# Designing an antibody Fv against Sterm_3079: a residue-by-residue walk

Our target is Sterm_3079, a bacterial protein of the UPF0310 family, shown here as the chain that was modelled.

Target sequence: MKNKKFWIGVVSKNNAMKGAKGGFIQLCHGKKAPLAKIKKGDFLVYYSSKEDIDDKKPYQYFTAVAEITGDFEYQYDMGYGFVPFRKDARFYKCDEADIRPLIPELSFIEDKKHWGYYFRYNYLEISRDDFIIIWKAMNVQYK

The binder is an antibody Fv. HC marks its heavy-chain domain, LC its light-chain domain, and residues are numbered sequentially along each chain shown.

Starting binder, HC and LC: VH: QVQLVQSGAEVRKPGASVKVSCKASGDSFSNYAYSWVRQAPGQGLEWMGSILLLLDHIAYAQKFQGRVTITADESTSTAYMELSSLRSEDTAIYYCARELISSRAFESWGKGTLVTVSS VL: DIQMTQSPSTLSASIGDRVTITCRASEGINNGLAWYQQKPGKAPKLLIYKASTLQSGAPSRFSGSGSGTDFTLTISSLQPDDFATYYCQQDLKRPLTFGGGTKLEIK

Backbone model:
């Protein structure tokens, strides 16, 4: 089998939707290093703890899922001094999925009480089995 | 809506191997998970393992680990299950089944392949 | 592994009866429960998934209920086509496991 890796990226829902519309991933406020680790053929699911970056209210949903299609990270000039790194990705049609019912099933979450801690670095690699749990919860469709 | 067409009945001696095929009609073969489930005469249903090609995933029930090999060929939309070191207890109907996109329930089943293991 | 216990193992009923079949999981499985119908010499047919969602094409007289560990399949008014063996299946954790079956017979 291919040596694909499976990732969670932590972004607001609104930023996840921008990436889905634009066909790209962007992580950790536009840093290069996370994208250098994520290779063409890998898969990534976005987890959104908030709907918008400025919200106080928790959202706590998996919001988008993508296959990495780009070989290289590239910069994109957003026009106000922010020039984030991006990598091209194909986003799949899917539903959002509440993380909370999934917490008991996800093996990377060992401490079920403090599960939010696992998302502190804004991206992480997870097992294929955990990714499939999320994938099915999101009802991911090829078209 | 998918039609799953399985290979024909097989007879084997103990110690041999058998390979059963399951051809899926329809689109998006690699996006669906396909499972193998067997049923011994007069008995219930037993999950053996599954494959999901898009995510490079194969899983086996521990009971069959080391004896079962599940593969698939995207170009022919065909899943395969091979069971080795056959014993008389392996006499069963072997079903392939396609999982729903949103759960691990089996929305479509092949007609089954009878495998008879006799000395 | 999650054990699935069905009861009763055999049930006799008449056309028009309301029938219930139960399934118990050895540990919590949320709504990860499916029901299948199987007739002799045929493959199983999915009736219900996610505990209570009726599969497309399944007759509306079938319904499912329950969550956690205790689940019920109900046939509201038994028809001749409903005499079969019924299996529950948990789909939350691998290995996927089935109940032992309930044979529904004509009285």

The structures are computed models, and every shift in binding is likewise a prediction, not a measurement.

Let us look at the site. In the starting model, CDR-H2 does much of the work. HC Leu55 sits among target Phe6, Phe43, Phe131, Ile132 and Trp135, while its backbone hydrogen-bonds to Arg128. Next to it, HC Leu54 covers Phe43, Tyr92 and Trp135, and HC Asp56 forms a salt bridge with Lys4. CDR-H1 leans on Tyr142 through HC Ser28 and HC Asn31. CDR-H3 meets Lys136 through a salt bridge from HC Glu99 and backbone hydrogen bonds from HC Leu100 and HC Ser103. The light chain adds LC Leu92, against Glu105.

Each candidate below starts from the current parent sequence. You may like to guess each outcome before reading on.

## 1. HC p.Leu55Ile with HC p.Glu99Thr

The first candidate changes the CDR-H2 leucine in the greasy pocket and the CDR-H3 glutamate paired with target Lys136. The combination is computed to be strongly unfavorable, so the parent sequence stands. The model settles on no docked arrangement it trusts, so no new contacts can be read. Threonine has no charge to offer Lys136, which may be part of the cost, but the two substitutions cannot be separated.

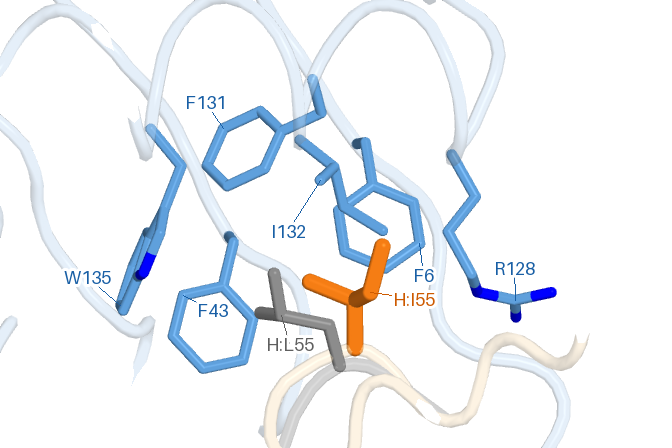
HC p.Leu55Ile, old side chain gray and new one orange, laid onto the earlier design's pose beside target Phe6, Phe43, Arg128, Phe131, Ile132 and Trp135 in blue. These views use one predicted model apiece and draw its polar contacts as dashes; the text counts only contacts that most of the models share.

## 2. HC p.Leu52Ile with HC p.Leu54Ala

Both substitutions fall in CDR-H2. HC Leu52 has no steady target contact, whereas HC Leu54 packs against Phe43, Tyr92 and Trp135. This pair is computed to be strongly unfavorable, and the parent sequence is unchanged. Again there is no reliable pose to inspect. Alanine is much smaller than leucine and probably leaves the aromatic surface poorly covered, though HC p.Leu52Ile came along too.

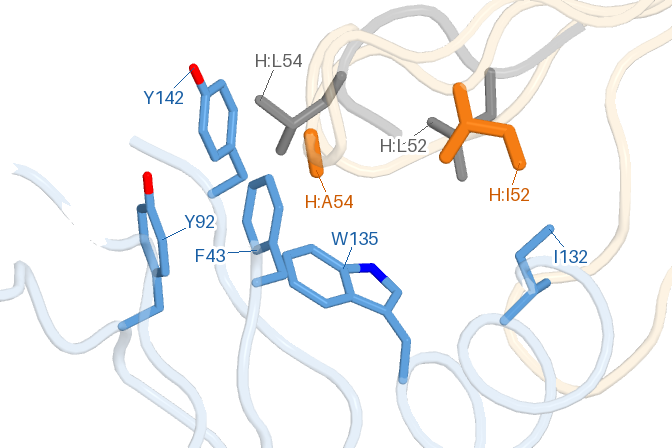
HC p.Leu54Ala and HC p.Leu52Ile near target Phe43, Tyr92, Ile132, Trp135 and Tyr142.

## 3. HC p.Leu54Phe

Now a single substitution at the same CDR-H2 position, where leucine covers Phe43, Tyr92 and Trp135. Would an aromatic ring do better among aromatic neighbors? It is computed to be strongly unfavorable, and the parent sequence stays put. The binding mode is lost from the prediction, this time with only one change to blame. Phenylalanine is bulkier than leucine, so a lack of room is a reasonable inference.

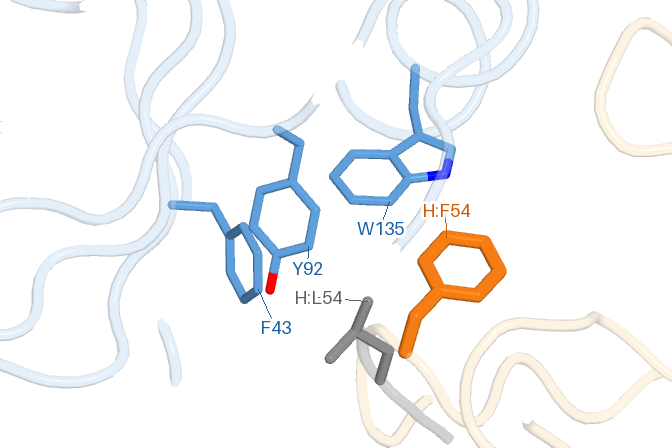
HC p.Leu54Phe laid onto the earlier design's pose, with target Phe43, Tyr92 and Trp135.

## 4. HC p.Ser30Ile, HC p.Leu55Phe, LC p.Asp91Glu and LC p.Arg94Ile

HC Leu55 fills the pocket of Phe6, Phe43, Phe131, Ile132 and Trp135. HC Ser30 in CDR-H1 and LC Asp91 in CDR-L3 have no steady contact, and LC Arg94 only grazes Asp129. Together the four substitutions are computed to be favorable, and this candidate becomes the parent sequence.

HC Phe55 keeps every contact leucine had, including the backbone hydrogen bond to Arg128. HC Ile30 now brushes Tyr142, while the two light-chain positions look much as before. Elsewhere, HC Leu52 reaches Ile132 and the LC Asn30 side chain hydrogen-bonds to the backbone of Pro101, while HC Asp56 gives up its backbone hydrogen bond to Arg128. An aromatic ring plausibly suits this aromatic-rich pocket, but the credit belongs to the group.

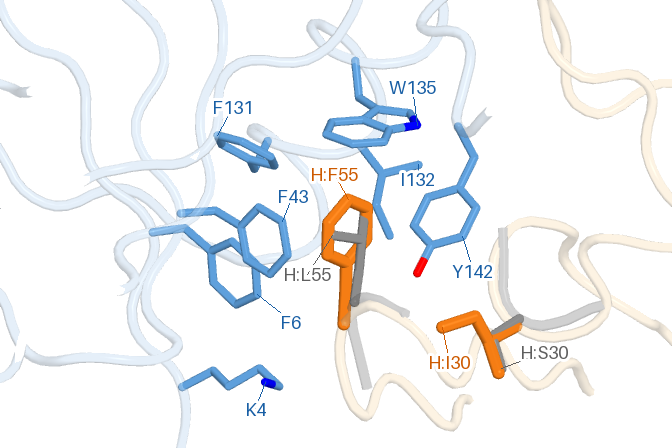
HC p.Leu55Phe and HC p.Ser30Ile near target Lys4, Phe6, Phe43, Phe131, Ile132, Trp135 and Tyr142.

## 5. HC p.Phe55Tyr, HC p.Ile101Gln, LC p.Ile29Thr and LC p.Leu92Asn

HC Phe55 occupies the pocket just described. HC Ile101, in CDR-H3, lightly touches Lys136, Asn139, Val140 and Gln141. LC Leu92 packs on Glu105, and LC Ile29 contacts nothing steadily. The set is computed to be strongly unfavorable, so the parent sequence is kept. With no dependable pose, the new contacts are unknown. Tyrosine would bring a polar hydroxyl to a largely hydrophobic pocket, one possible cause among four changes.

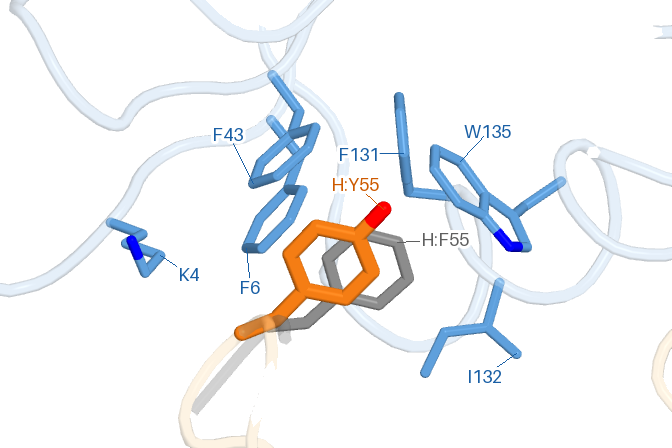
HC p.Phe55Tyr laid onto the earlier design's pose, with target Lys4, Phe6, Phe43, Phe131, Ile132 and Trp135.

## 6. HC p.Ser28Phe with HC p.Phe55Trp

HC Ser28 in CDR-H1 makes only light contact with Tyr142, while HC Phe55 remains deep among the target's aromatic residues. The two substitutions are computed to be strongly unfavorable, and the parent sequence carries on. The model commits to no binding mode. Both new side chains are larger than the old ones, so crowding is a fair suspicion, without saying which position suffers.

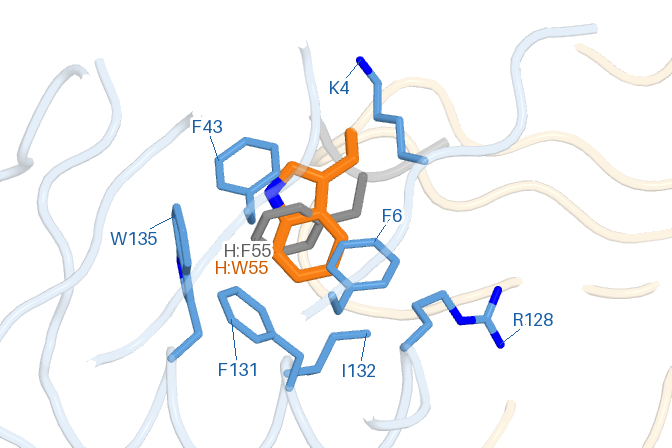
HC p.Phe55Trp near target Lys4, Phe6, Phe43, Arg128, Phe131, Ile132 and Trp135.

## 7. HC p.Tyr32Phe with HC p.Leu100Ala

HC Tyr32 in CDR-H1 has no steady target contact. HC Leu100 in CDR-H3 hydrogen-bonds to Lys136, but through its backbone. This pair is computed to be favorable and becomes the parent sequence.

HC Ala100 retains that backbone hydrogen bond, as it can without the leucine side chain, and HC Phe32 still contacts nothing steadily. Oddly, contacts vanish elsewhere: HC Leu52 and HC His57 leave Ile132, and HC His57 loses a hydrogen bond to Asp129. The contacts therefore do not account for the gain.

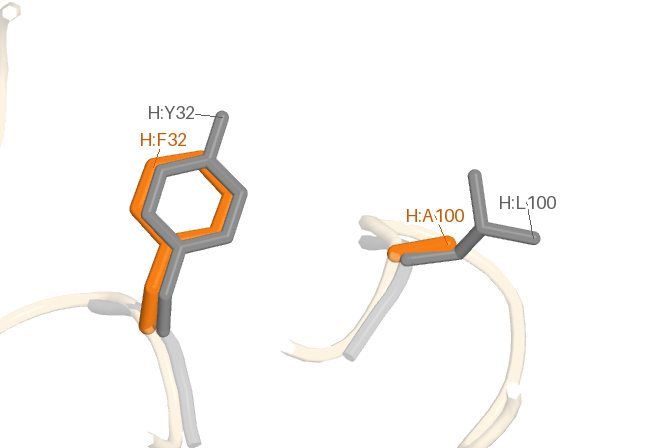
HC p.Leu100Ala and HC p.Tyr32Phe, with no target residue close enough to be drawn.

## 8. HC p.Ser28Leu with HC p.Asp56Trp

HC Ser28 grazes Tyr142, and HC Asp56 in CDR-H2 packs against Lys4, a negative residue beside a positive one. The candidate is computed to be strongly unfavorable, leaving the parent sequence in place. No trustworthy pose emerges. Tryptophan removes the negative charge near Lys4, which likely hurts, although HC p.Ser28Leu could contribute as well.

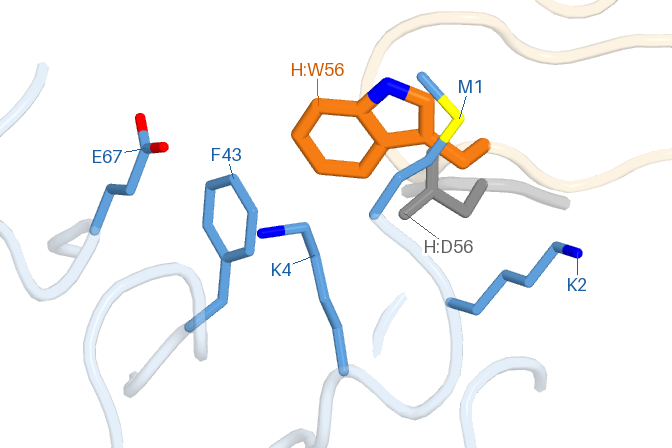
HC p.Asp56Trp near target Met1, Lys2, Lys4, Phe43 and Glu67.

## 9. HC p.Ser28Val, HC p.Ala100Gln, HC p.Ser103Tyr and LC p.Leu92Lys

HC Ser28 again touches Tyr142 lightly. HC Ala100 and HC Ser103 both use their backbones to hydrogen-bond to Lys136, and LC Leu92 packs on Glu105. All four together are computed to be strongly unfavorable, so nothing is carried forward. The predicted complex loses its definition. The lysine might have been expected to like Glu105, but opposite charge does not rescue this set. Added bulk at CDR-H3 may interfere, though no single change can be singled out.

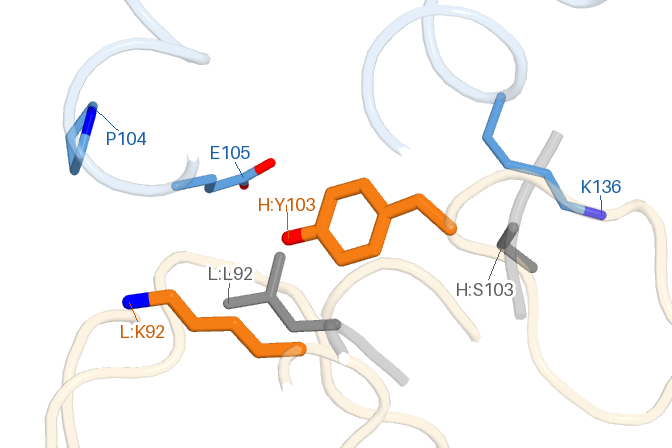
LC p.Leu92Lys and HC p.Ser103Tyr laid onto the earlier design's pose, with target Pro104, Glu105 and Lys136.

## 10. HC p.Asn31Ser

Here is one substitution in CDR-H1, at a residue that packs on Tyr142. It is computed to be favorable, and the candidate becomes the parent sequence.

HC Ser31 still packs on Tyr142, and its neighbors join in: HC Ile30 now packs there too, the HC Ser28 side chain hydrogen-bonds to the backbone of Tyr142, and HC Asp27 forms a salt bridge with Lys143. HC Arg104 lets go of Ile132. The smaller serine perhaps lets the loop sit closer to this end of the target.

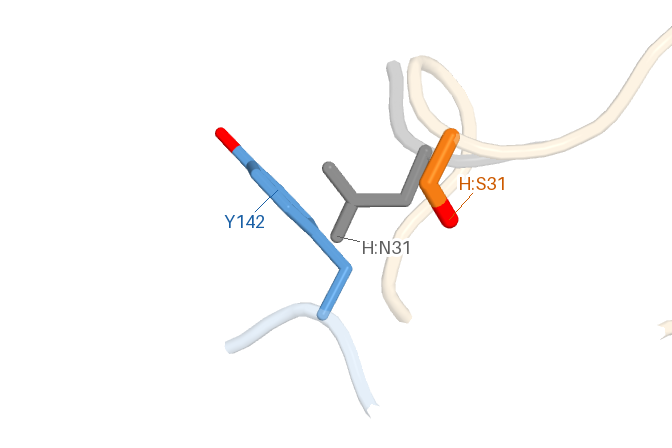
HC p.Asn31Ser beside target Tyr142.

## 11. HC p.Ser28Thr with HC p.Ile101Arg

The HC Ser28 side chain hydrogen-bonds to the backbone of Tyr142, while HC Ile101 has only faint contact with Lys136, Asn139, Val140 and Gln141. Together these substitutions are computed to be favorable, and they enter the parent sequence.

HC Thr28 now packs on Tyr142 in place of the hydrogen bond, and HC Arg101 packs firmly on Asn139 and Gln141. The salt bridge from HC Asp27 to Lys143 disappears. A long, polar arginine plausibly suits those two polar residues better than isoleucine, but the pair shares the credit.

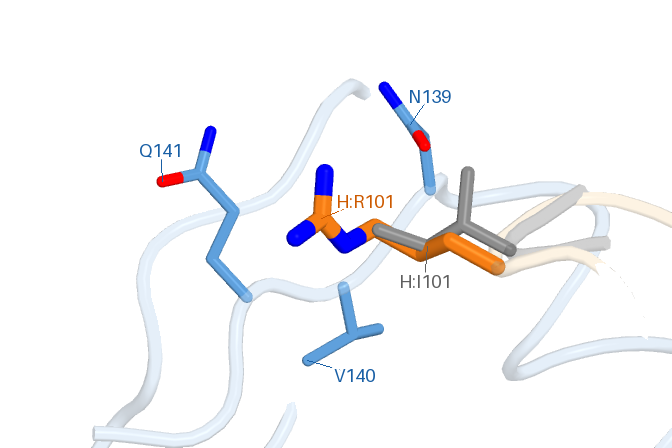
HC p.Ile101Arg near target Asn139, Val140 and Gln141.

## 12. HC p.Ser31Ile, HC p.Leu54Phe, HC p.Ser103Lys and LC p.Leu92Trp

HC Ser31 packs on Tyr142. HC Leu54 covers Phe43, Trp135 and Tyr142, with a backbone hydrogen bond to Lys4. HC Ser103 holds Lys136 through its backbone, and LC Leu92 meets Glu105. The quartet is computed to be strongly unfavorable, and the parent sequence remains. The model offers no settled pose. HC p.Leu54Phe fared just as poorly alone in an earlier parent sequence, so its bulk is a likely contributor here, not a proven sole cause.

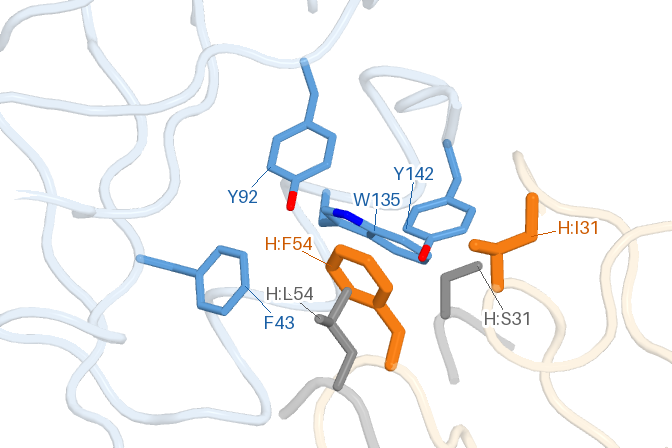
HC p.Leu54Phe and HC p.Ser31Ile near target Phe43, Tyr92, Trp135 and Tyr142.

## 13. HC p.Arg101Lys with HC p.Ala105Ser

Both positions lie in CDR-H3. HC Arg101 packs on Asn139 and Gln141, and HC Ala105 has no steady target contact. The pair is computed to be unfavorable, by a plain margin rather than a large one, so the parent sequence is retained.

HC Lys101 keeps Asn139 but drops Gln141, and HC Ser105 remains without contact. Farther away, HC Phe55 loses Arg128, and LC Asn30 loses both its hydrogen bond to Glu105 and its packing there. Lysine preserves the positive charge, so charge alone seems insufficient; arginine's larger side chain may matter.

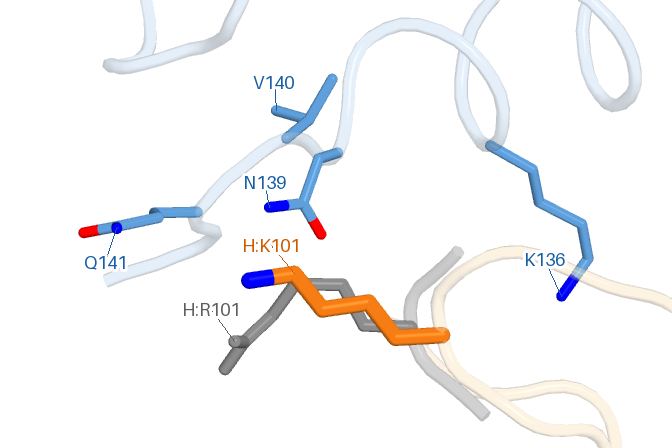
HC p.Arg101Lys near target Lys136, Asn139, Val140 and Gln141.

## 14. HC p.Phe55Leu, HC p.Arg101Lys, HC p.Ser103Gly and LC p.Leu92Gln

HC Phe55 touches Phe6, Phe43, Arg128, Phe131, Ile132 and Trp135. HC Arg101 covers Asn139 and Gln141, HC Ser103 hydrogen-bonds to Lys136 through its backbone, and LC Leu92 packs on Glu105. This combination is computed to be strongly unfavorable, and the parent sequence holds.

HC Leu55 keeps its backbone hydrogen bond to Arg128 but loses side-chain packing on Arg128 and Ile132. HC Lys101 again misses Gln141. HC Gly103 and LC Gln92 preserve their listed contacts, while HC Leu54 loses its backbone bond to Lys4 and LC Asn30 loses Glu105. Leucine's smaller, non-aromatic side chain probably fills the pocket less well, though four changes share the result.

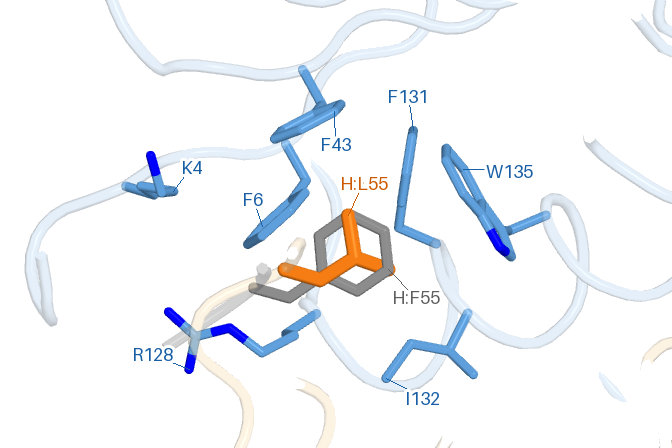
HC p.Phe55Leu near target Lys4, Phe6, Phe43, Arg128, Phe131, Ile132 and Trp135.

## 15. HC p.Ser31Arg, HC p.Leu54Ile, HC p.Ala100Asp and LC p.Leu92Met

HC Ser31 packs on Tyr142, HC Leu54 covers Phe43, Trp135 and Tyr142 and bonds to Lys4 through its backbone, HC Ala100 does likewise with Lys136, and LC Leu92 rests on Glu105. The group is computed to be strongly unfavorable, so the parent sequence is untouched.

Contacts are not simply missing. HC Arg31 gains Tyr92, Lys143 and a side-chain hydrogen bond to the backbone of Gln141. Yet it also lies close to target Arg90, and that like-charge proximity is a plausible penalty. HC Ile54 picks up Tyr92 but loses Tyr142 and the bond to Lys4. HC Asp100 and LC Met92 keep their old contacts, while LC Asn30 loses Glu105.

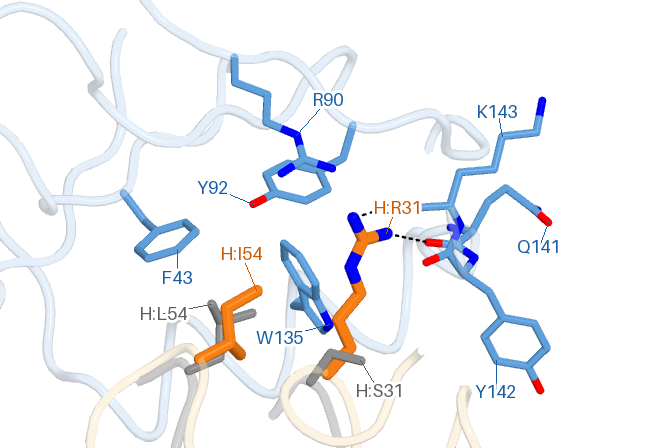
HC p.Leu54Ile and HC p.Ser31Arg near target Phe43, Arg90, Tyr92, Trp135, Gln141, Tyr142 and Lys143.

## 16. HC p.Phe55Tyr

This substitution now appears alone, in the pocket formed by Phe6, Phe43, Arg128, Phe131, Ile132 and Trp135. It is computed to be strongly unfavorable, and the parent sequence persists. No pose is convincing enough to interpret. Since tyrosine retains the aromatic ring, its added polar hydroxyl is the likely problem.

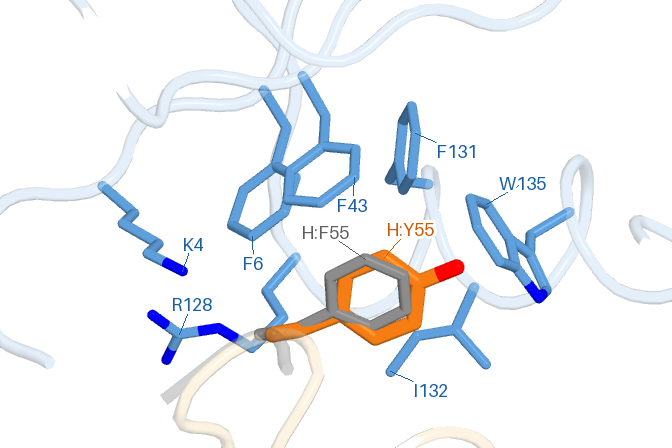
HC p.Phe55Tyr near target Lys4, Phe6, Phe43, Arg128, Phe131, Ile132 and Trp135.

## 17. HC p.Phe55Ala

The same phenylalanine, with the same pocket contacts, is now cut back to alanine. The substitution is computed to be strongly unfavorable, and the parent sequence does not change. The model cannot place the binder with confidence. Alanine is far too small to replace the ring's hydrophobic surface, which is probably why.

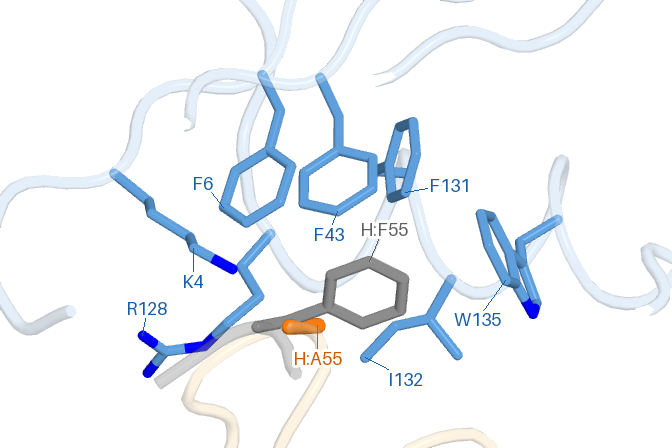
HC p.Phe55Ala near target Lys4, Phe6, Phe43, Arg128, Phe131, Ile132 and Trp135.

## The design that remains

The parent sequence set by candidate 11 is the overall best of the series, and relative to the starting binder it is computed to be strongly favorable.

Final binder, HC and LC: VH: QVQLVQSGAEVRKPGASVKVSCKASGDTFISFAYSWVRQAPGQGLEWMGSILLLFDHIAYAQKFQGRVTITADESTSTAYMELSSLRSEDTAIYYCAREARSSRAFESWGKGTLVTVSS VL: DIQMTQSPSTLSASIGDRVTITCRASEGINNGLAWYQQKPGKAPKLLIYKASTLQSGAPSRFSGSGSGTDFTLTISSLQPDDFATYYCQQELKIPLTFGGGTKLEIK

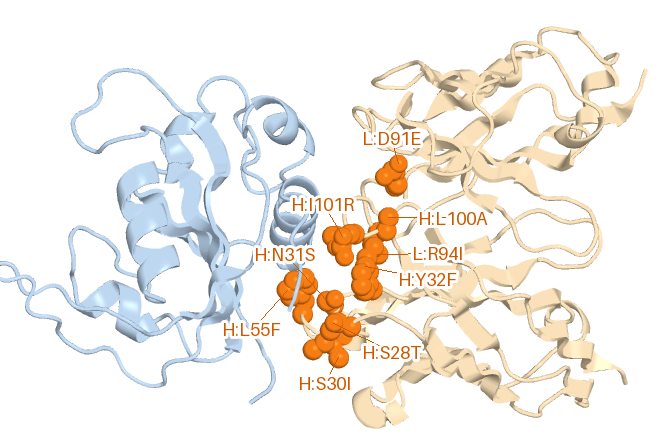
The whole final complex, with the target pale blue, the binder pale orange, and the side chains that differ from the start shown as orange spheres.

## What this target wants from a binder

The predictions favor a hydrophobic anchor in CDR-H2. At HC 55, phenylalanine is the choice to keep: tyrosine and alanine each fail alone, while isoleucine, tryptophan and a return to leucine appear only in unfavorable combinations. At HC 54, leucine is preferred. Phenylalanine fails alone, and alanine and isoleucine fail in company. Keeping a negative residue at HC 56, near Lys4, also looks prudent, though its replacement was never isolated.

Around Tyr142, small CDR-H1 side chains do well. Serine at HC 31 has the clearest support, while isoleucine and arginine there appear only in losing groups. Threonine at HC 28 belongs to a favorable pair; the larger hydrophobic residues tried there do not.

In CDR-H3, arginine at HC 101 suits Asn139 and Gln141, and lysine looks like a weaker substitute. HC Glu99 offers charge complementary to Lys136. HC 100 and HC 103 reach that lysine through their backbones, so their side chains need mainly to stay out of the way; alanine and serine are the safe choices so far. On the light chain, leucine at LC 92 and asparagine at LC 30 both meet Glu105. Every replacement of LC Leu92 came in an unfavorable group, so caution there is sensible, but the case is unproven.

In short, the predictions favor filling the aromatic pocket without polar groups or excess bulk, and placing charges opposite their partners, away from like charges such as Arg90.